Mutational analysis of a minibinder against a DUF2795 domain-containing protein

The only tryptophan in the target sequence, from a Microbacterium DUF2795 domain-containing protein, lay in a site shared with two tyrosines, aliphatic side chains and several charged residues. Variants of a 93-residue minibinder were compared in turn with the best design so far, the incumbent. All structures and outcomes were computed predictions, and experiments might show different effects on binding.

Target sequence: MANDPVTRIELYYAIENAFTSPPTDAAALIAAAREHHARPEIIDVLGNLPEGEQFRRLRDVWEHFPDMPTGAVDTLKPTAEGQN

Starting binder, to whose positions all mutations refer: SNFLKLLLMIQKMKKYAKKVVRVLKKIAKEFPKAKDKAREAIKIYKKIEKSNDEEELSFLIKQLLHIGIRQLQKYPKYKKIGFEPIDKLIELL

(1) Variant p.Glu54Asn/p.Lys79Phe was predicted to weaken binding and was discarded. Glu54, on binder helix 3, had formed salt bridges with target Arg57 and Arg59, while Lys79, on helix 4, only grazed target Asp74. Lost charge pairing was a plausible cause, but the variant could not be placed reliably on the target.

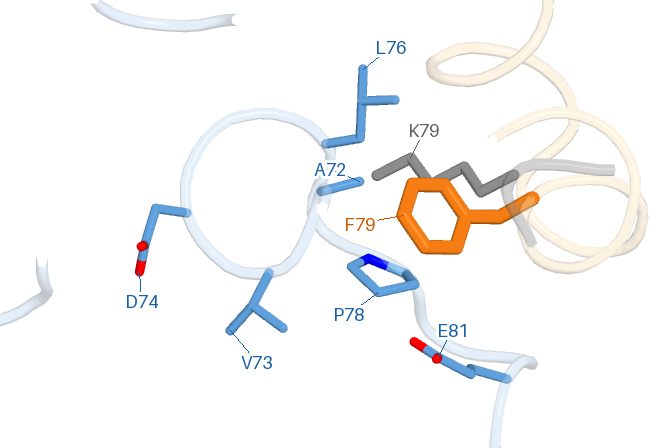
Mutation p.Lys79Phe, with the old side chain in gray, the new in orange, and target residues including Val73, Asp74 and Leu76 in blue. In every panel, a dashed line is a polar contact in that particular model; some don't hold up in repeat predictions, and the text doesn't count them.

(2) Variant p.Glu54Met/p.Ile69Ala was disfavored by the calculation and dropped. It removed the same acid and truncated Ile69, on helix 3, which had rested against target Ile9, Tyr12 and Tyr13. Either loss could have mattered; no dependable binding geometry emerged.

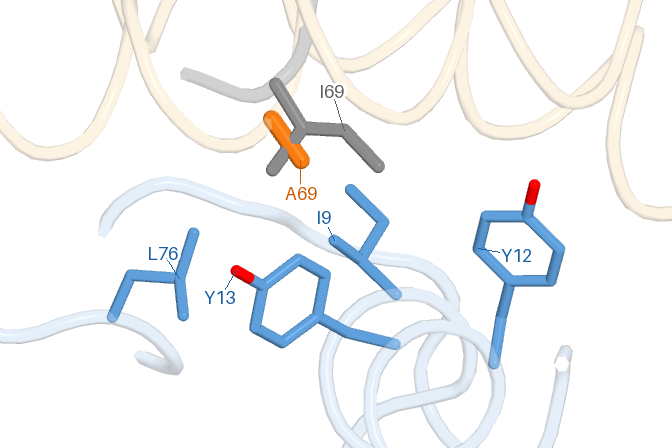
Mutation p.Ile69Ala with target Ile9, Tyr12 and Tyr13.

(3) Variant p.Ile86Met/p.Ile90Val, on helix 4, was predicted to be harmless but offered no gain and was not kept. Met86 preserved contact with target Ile9. Val90 still met target Ile9, Tyr12 and Trp62, adding Arg8 but losing a backbone hydrogen bond to Trp62. Conservative hydrophobic replacements appeared tolerable here.

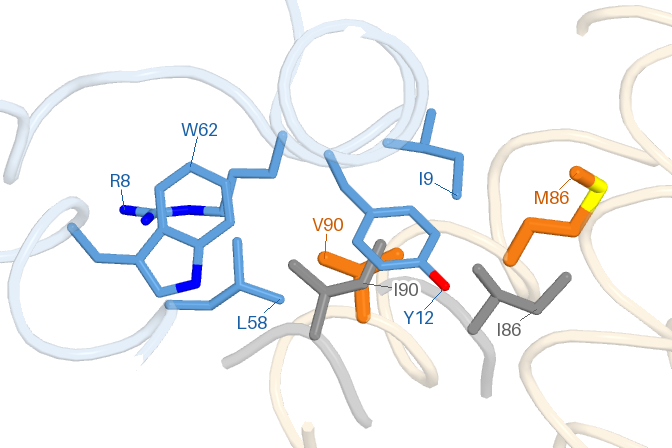
Mutations p.Ile86Met/p.Ile90Val with target Ile9, Tyr12 and Trp62.

(4) Variant p.Met9Arg/p.Ile61Val was predicted to bind more tightly and became the incumbent. Arg9, on helix 1, lay against target Arg59 as methionine had, despite their like charges, and position 61, on helix 3, made no persistent contact before or after. These contacts did not explain the gain. Changes elsewhere may have contributed: binder Glu55 and Asp87 gained salt bridges to target Arg57 and Arg8, respectively, and binder Phe83 reached target Leu76.

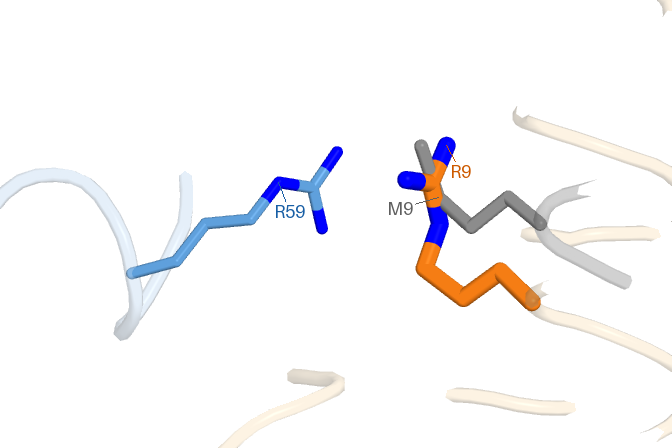
Mutation p.Met9Arg with target Arg59.

(5) Variant p.Gln73Met/p.Glu91Gln was predicted to be helpful and was carried forward. Gln73, on helix 3, had only brushed target Tyr13 and Thr79, whereas methionine settled against target Leu76, a suitably nonpolar partner. Position 91, on helix 4, lost its salt bridge to target Arg8 but stayed in contact. The new packing may have outweighed that loss, although neither mutation was tested alone.

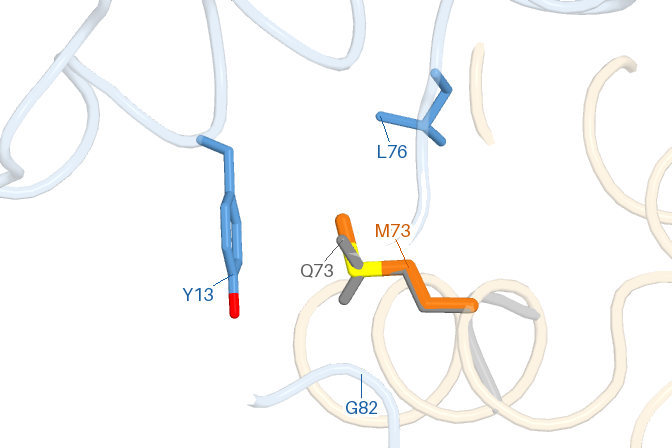
Mutation p.Gln73Met with target Tyr13 and Leu76, the old binder superposed on the new pose.

(6) Variant p.Lys62Arg/p.Leu92Pro was predicted to be very harmful and was rejected. Lys62, on helix 3, had lightly touched target Tyr12, Glu16, Phe19 and Leu58, and the backbone of Leu92 had hydrogen-bonded to target Arg59. Proline, which restricts the backbone and lacks an amide hydrogen, may have distorted the end of helix 4, but no reliable complex was obtained.

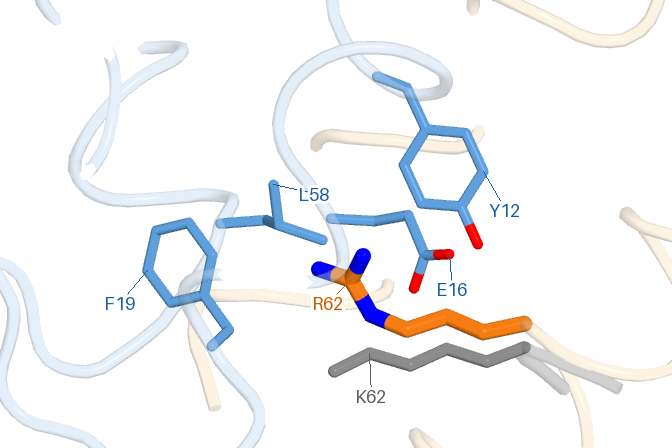
Mutation p.Lys62Arg with target Tyr12, Glu16 and Phe19, the variant superposed on the earlier design's pose.

(7) Variant p.Lys62Arg was predicted to strengthen binding and became the incumbent. In place of lysine's glancing contacts, arginine formed a salt bridge with target Glu16 and hydrogen bonds to the backbones of target Glu16 and Phe19, probably helped by its broad guanidinium group. This isolated the arginine's benefit and implicated the proline in variant 6.

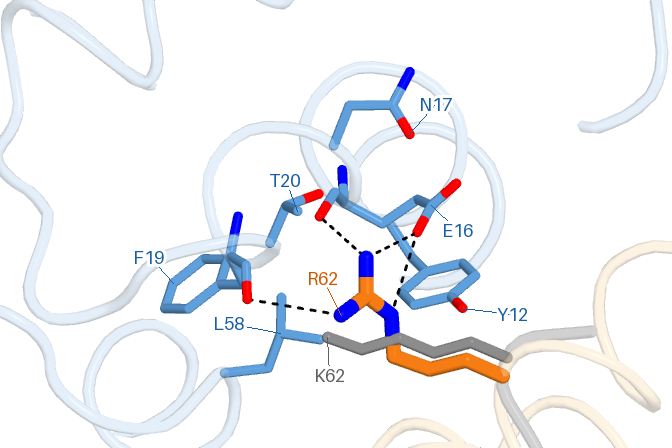
Mutation p.Lys62Arg with target Glu16, Phe19 and Thr20.

(8) Variant p.His66Arg/p.Gln91Leu was favored by the calculation and retained. His66, on helix 3, had lacked a stable partner; arginine paired with target Glu16 and hydrogen-bonded to target Asn17. Leu91 kept contact with target Arg8 and added Trp62. Elsewhere, binder Arg62 gained a hydrogen bond to target Thr20, and binder Lys79 one to the backbone of target Leu76. Charge pairing and nonpolar packing could both have contributed.

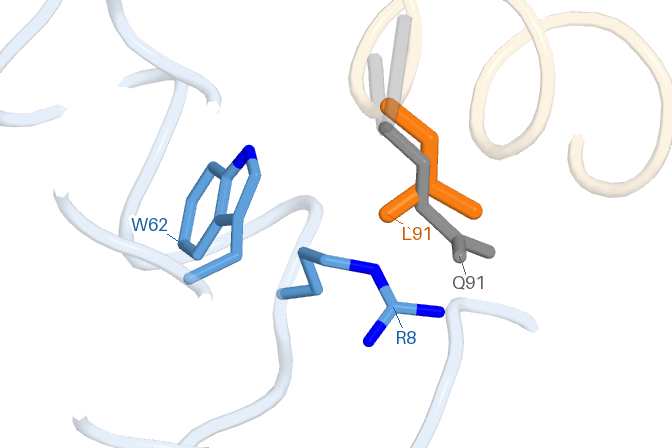
Mutation p.Gln91Leu with target Arg8 and Trp62.

(9) Variant p.Gln71Leu left predicted binding essentially unchanged and was not adopted. Neither residue at this helix 3 position engaged the target consistently. Binder Met73, Lys79 and Phe83 all lost contact with target Leu76, suggesting that this loop residue was not an essential anchor.

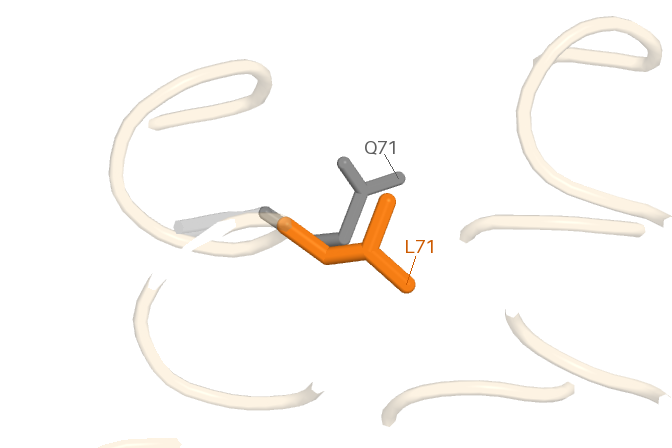
Mutation p.Gln71Leu, with no target residue near enough to draw.

(10) Variant p.Lys79Arg/p.Phe83Asn was predicted to bind more weakly and was set aside. Arg79 exchanged the hydrogen bond to target Leu76 for packing against Val73 and Asp74. Phe83, on helix 4, had covered target Ile9, Gly71, Ala72 and Leu76; asparagine kept only Ala72 and added a hydrogen bond to the Val73 backbone. Binder Leu72 also reached target Val73, while binder Ile69 left target Ile9. Reduced burial of Ile9 was a possible cause.

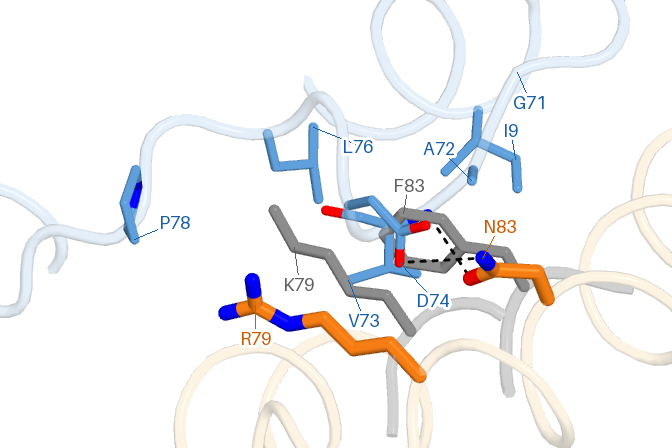
Mutations p.Lys79Arg/p.Phe83Asn with target Ile9, Ala72, Val73 and Leu76.

(11) Variant p.Glu55Asp/p.Lys79Ala was predicted to be neutral, and the incumbent stood. The shorter acid on helix 3 still paired with target Arg57. Ala79 lost the hydrogen bond to target Leu76, which therefore seemed dispensable, although some packing also shifted elsewhere.

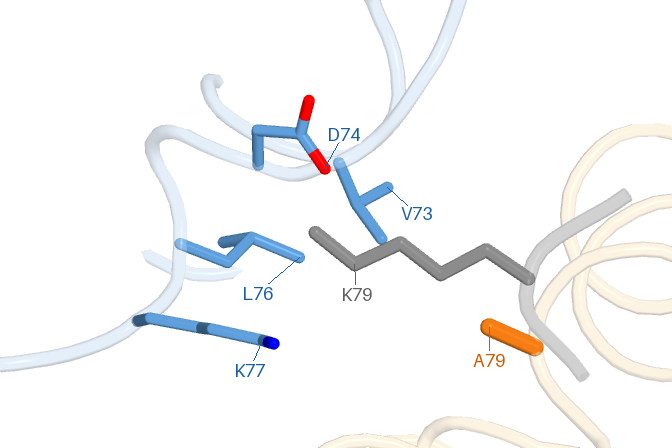
Mutation p.Lys79Ala with target Val73, Asp74 and Leu76.

(12) Variant p.Lys79Tyr/p.Ile90Arg was strongly disfavored by the calculation and discarded. Ile90 had nestled among target Arg8, Ile9, Tyr12 and Trp62, where arginine would bring a positive charge into a largely hydrophobic patch beside another arginine. That seemed likelier to matter than losing Lys79, whose hydrogen bond had appeared expendable. However, the variant's placement was uncertain, and a cost from the bulky tyrosine could not be excluded.

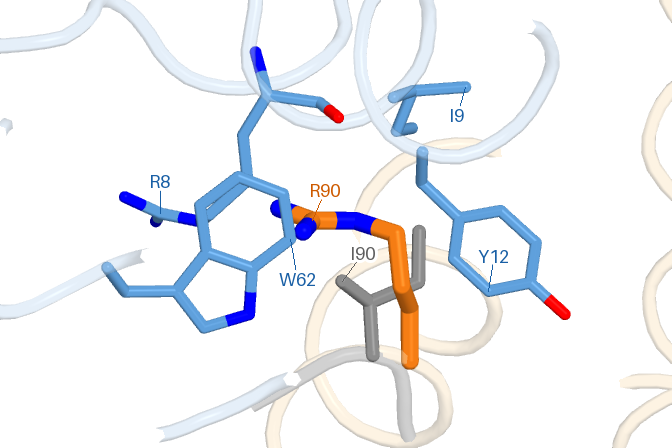
Mutation p.Ile90Arg with target Arg8, Ile9, Tyr12 and Trp62, the variant superposed on the earlier design's pose.

(13) Variant p.Ile86Met/p.Leu91Ala was predicted to be harmless, without displacing the incumbent. Packing gave way to marginal contact at both positions, Met86 skimming target Ile9 and Ala91 skimming target Arg8, Arg59 and Trp62. Leucine at 91 thus appeared to add little, indirectly pointing to Arg66 in variant 8.

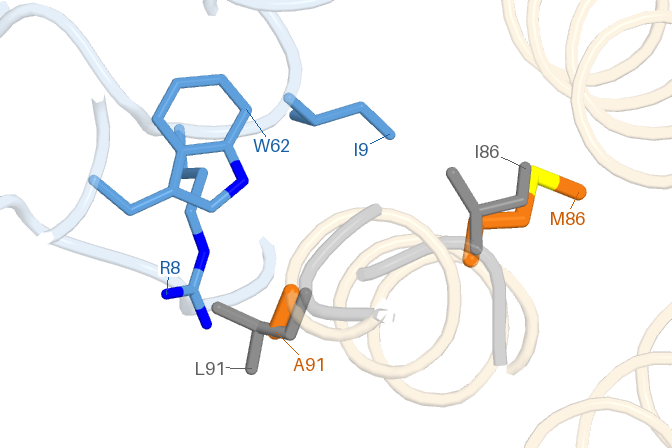
Mutations p.Ile86Met/p.Leu91Ala with target Arg8, Ile9 and Trp62.

(14) Variant p.Glu54Lys/p.Arg62Gln was predicted to weaken binding and was rejected. Charge reversal at 54 abolished the salt bridge to target Arg57. Gln62 merely grazed target Tyr12 and Glu16, giving up arginine's bonds to Glu16 and Thr20. Losing either charge pair, or both, probably accounted for the decline.

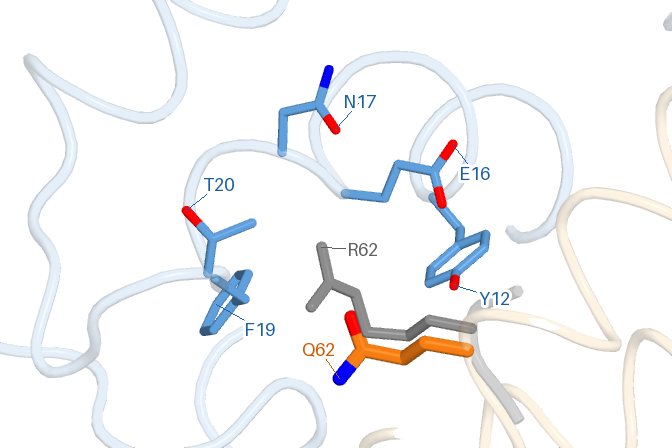
Mutation p.Arg62Gln with target Tyr12, Glu16 and Thr20.

(15) Variant p.Arg9Gly/p.Met73Val was predicted to be harmful and was not kept. Gly9 no longer reached target Arg59, which also lost its hydrogen bond with the backbone of binder Leu93. Val73 retained target Leu76 and Pro78 but lost Tyr13. Both replacements shortened the reach and had lower helix propensity, and either effect may have contributed.

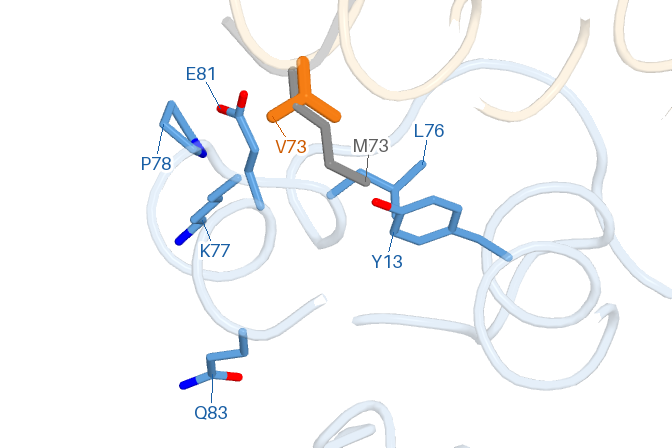
Mutation p.Met73Val with target Tyr13, Leu76 and Pro78.

(16) Variant p.Glu55Gln/p.Leu93Ala was predicted to bind far more weakly and was dropped. Uncharged Gln55 lost the salt bridge to target Arg57. At the binder's C-terminus, Ala93 kept target Leu58 but lost Tyr12 and the backbone hydrogen bond to Arg59. Binder Arg62 also gave up its bonds to target Glu16 and Thr20 and lay against Phe19, so the large penalty may have reflected disruption beyond the mutated sites.

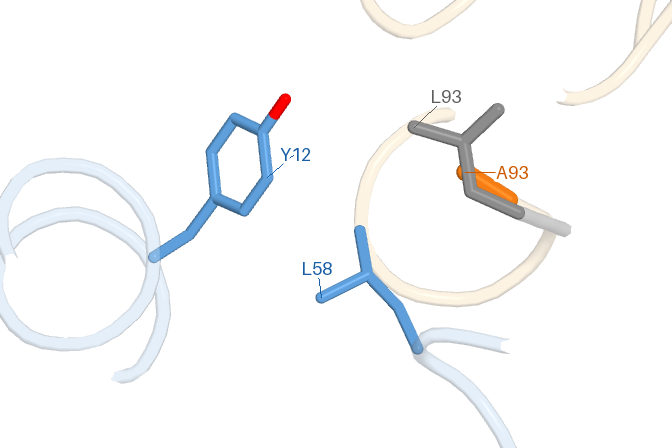
Mutation p.Leu93Ala with target Tyr12 and Leu58.

(17) Variant p.Glu54Lys/p.Arg66Tyr was disfavored by the calculation, leaving the incumbent in place. Lys54 again lost target Arg57, and Tyr66 traded the bonds to target Glu16 and Asn17 for contact with Tyr13. Aromatic packing apparently did not compensate for the lost polar interactions.

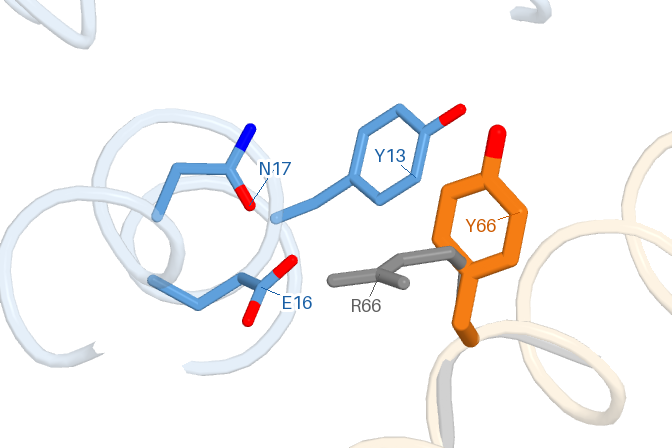
Mutation p.Arg66Tyr with target Tyr13, Glu16 and Asn17.

The best design overall was variant 8, carrying p.Met9Arg/p.Ile61Val/p.Lys62Arg/p.His66Arg/p.Gln73Met/p.Glu91Leu relative to the start. It was predicted to bind far more tightly than the starting binder, and its interface was modelled with confidence.

Final sequence: SNFLKLLLRIQKMKKYAKKVVRVLKKIAKEFPKAKDKAREAIKIYKKIEKSNDEEELSFLVRQLLRIGIRQLMKYPKYKKIGFEPIDKLILLL

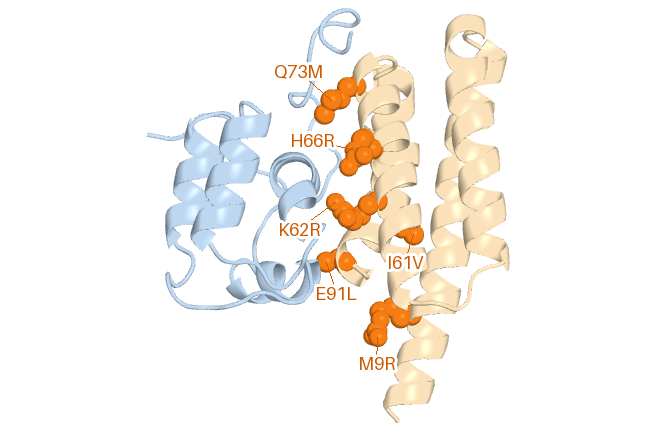
The final complex, with the target in pale blue, the binder in pale orange, and side chains differing from the start as orange spheres.

The predictions favored a hydrophobic center, with binder Leu65, Ile69, Phe83, Ile86, Ile90 and Leu93 covering target Ile9, Tyr12, Tyr13, Leu58 and Trp62, and a long nonpolar residue at binder position 73 extending toward the target loop. Around this they favored complementary charges: binder arginines at 62 and 66 facing target Glu16, and binder acids at 54 and 55 facing target Arg57. Binder Asp87 and Arg70 also engaged target Arg8 and Tyr13, respectively, but were never varied. Only the benefit of Arg62 was isolated, and any advantage of Arg9 remained unexplained. Binder positions 71, 79, 86 and 91 tolerated some substitution. Judging from paired mutations, the changes to avoid were neutralizing or reversing the acids at 54 and 55, replacing the arginines at 62 and 66, shortening 9, 69, 73 or 93, placing polar or charged residues at 83 or 90, and introducing proline at 92.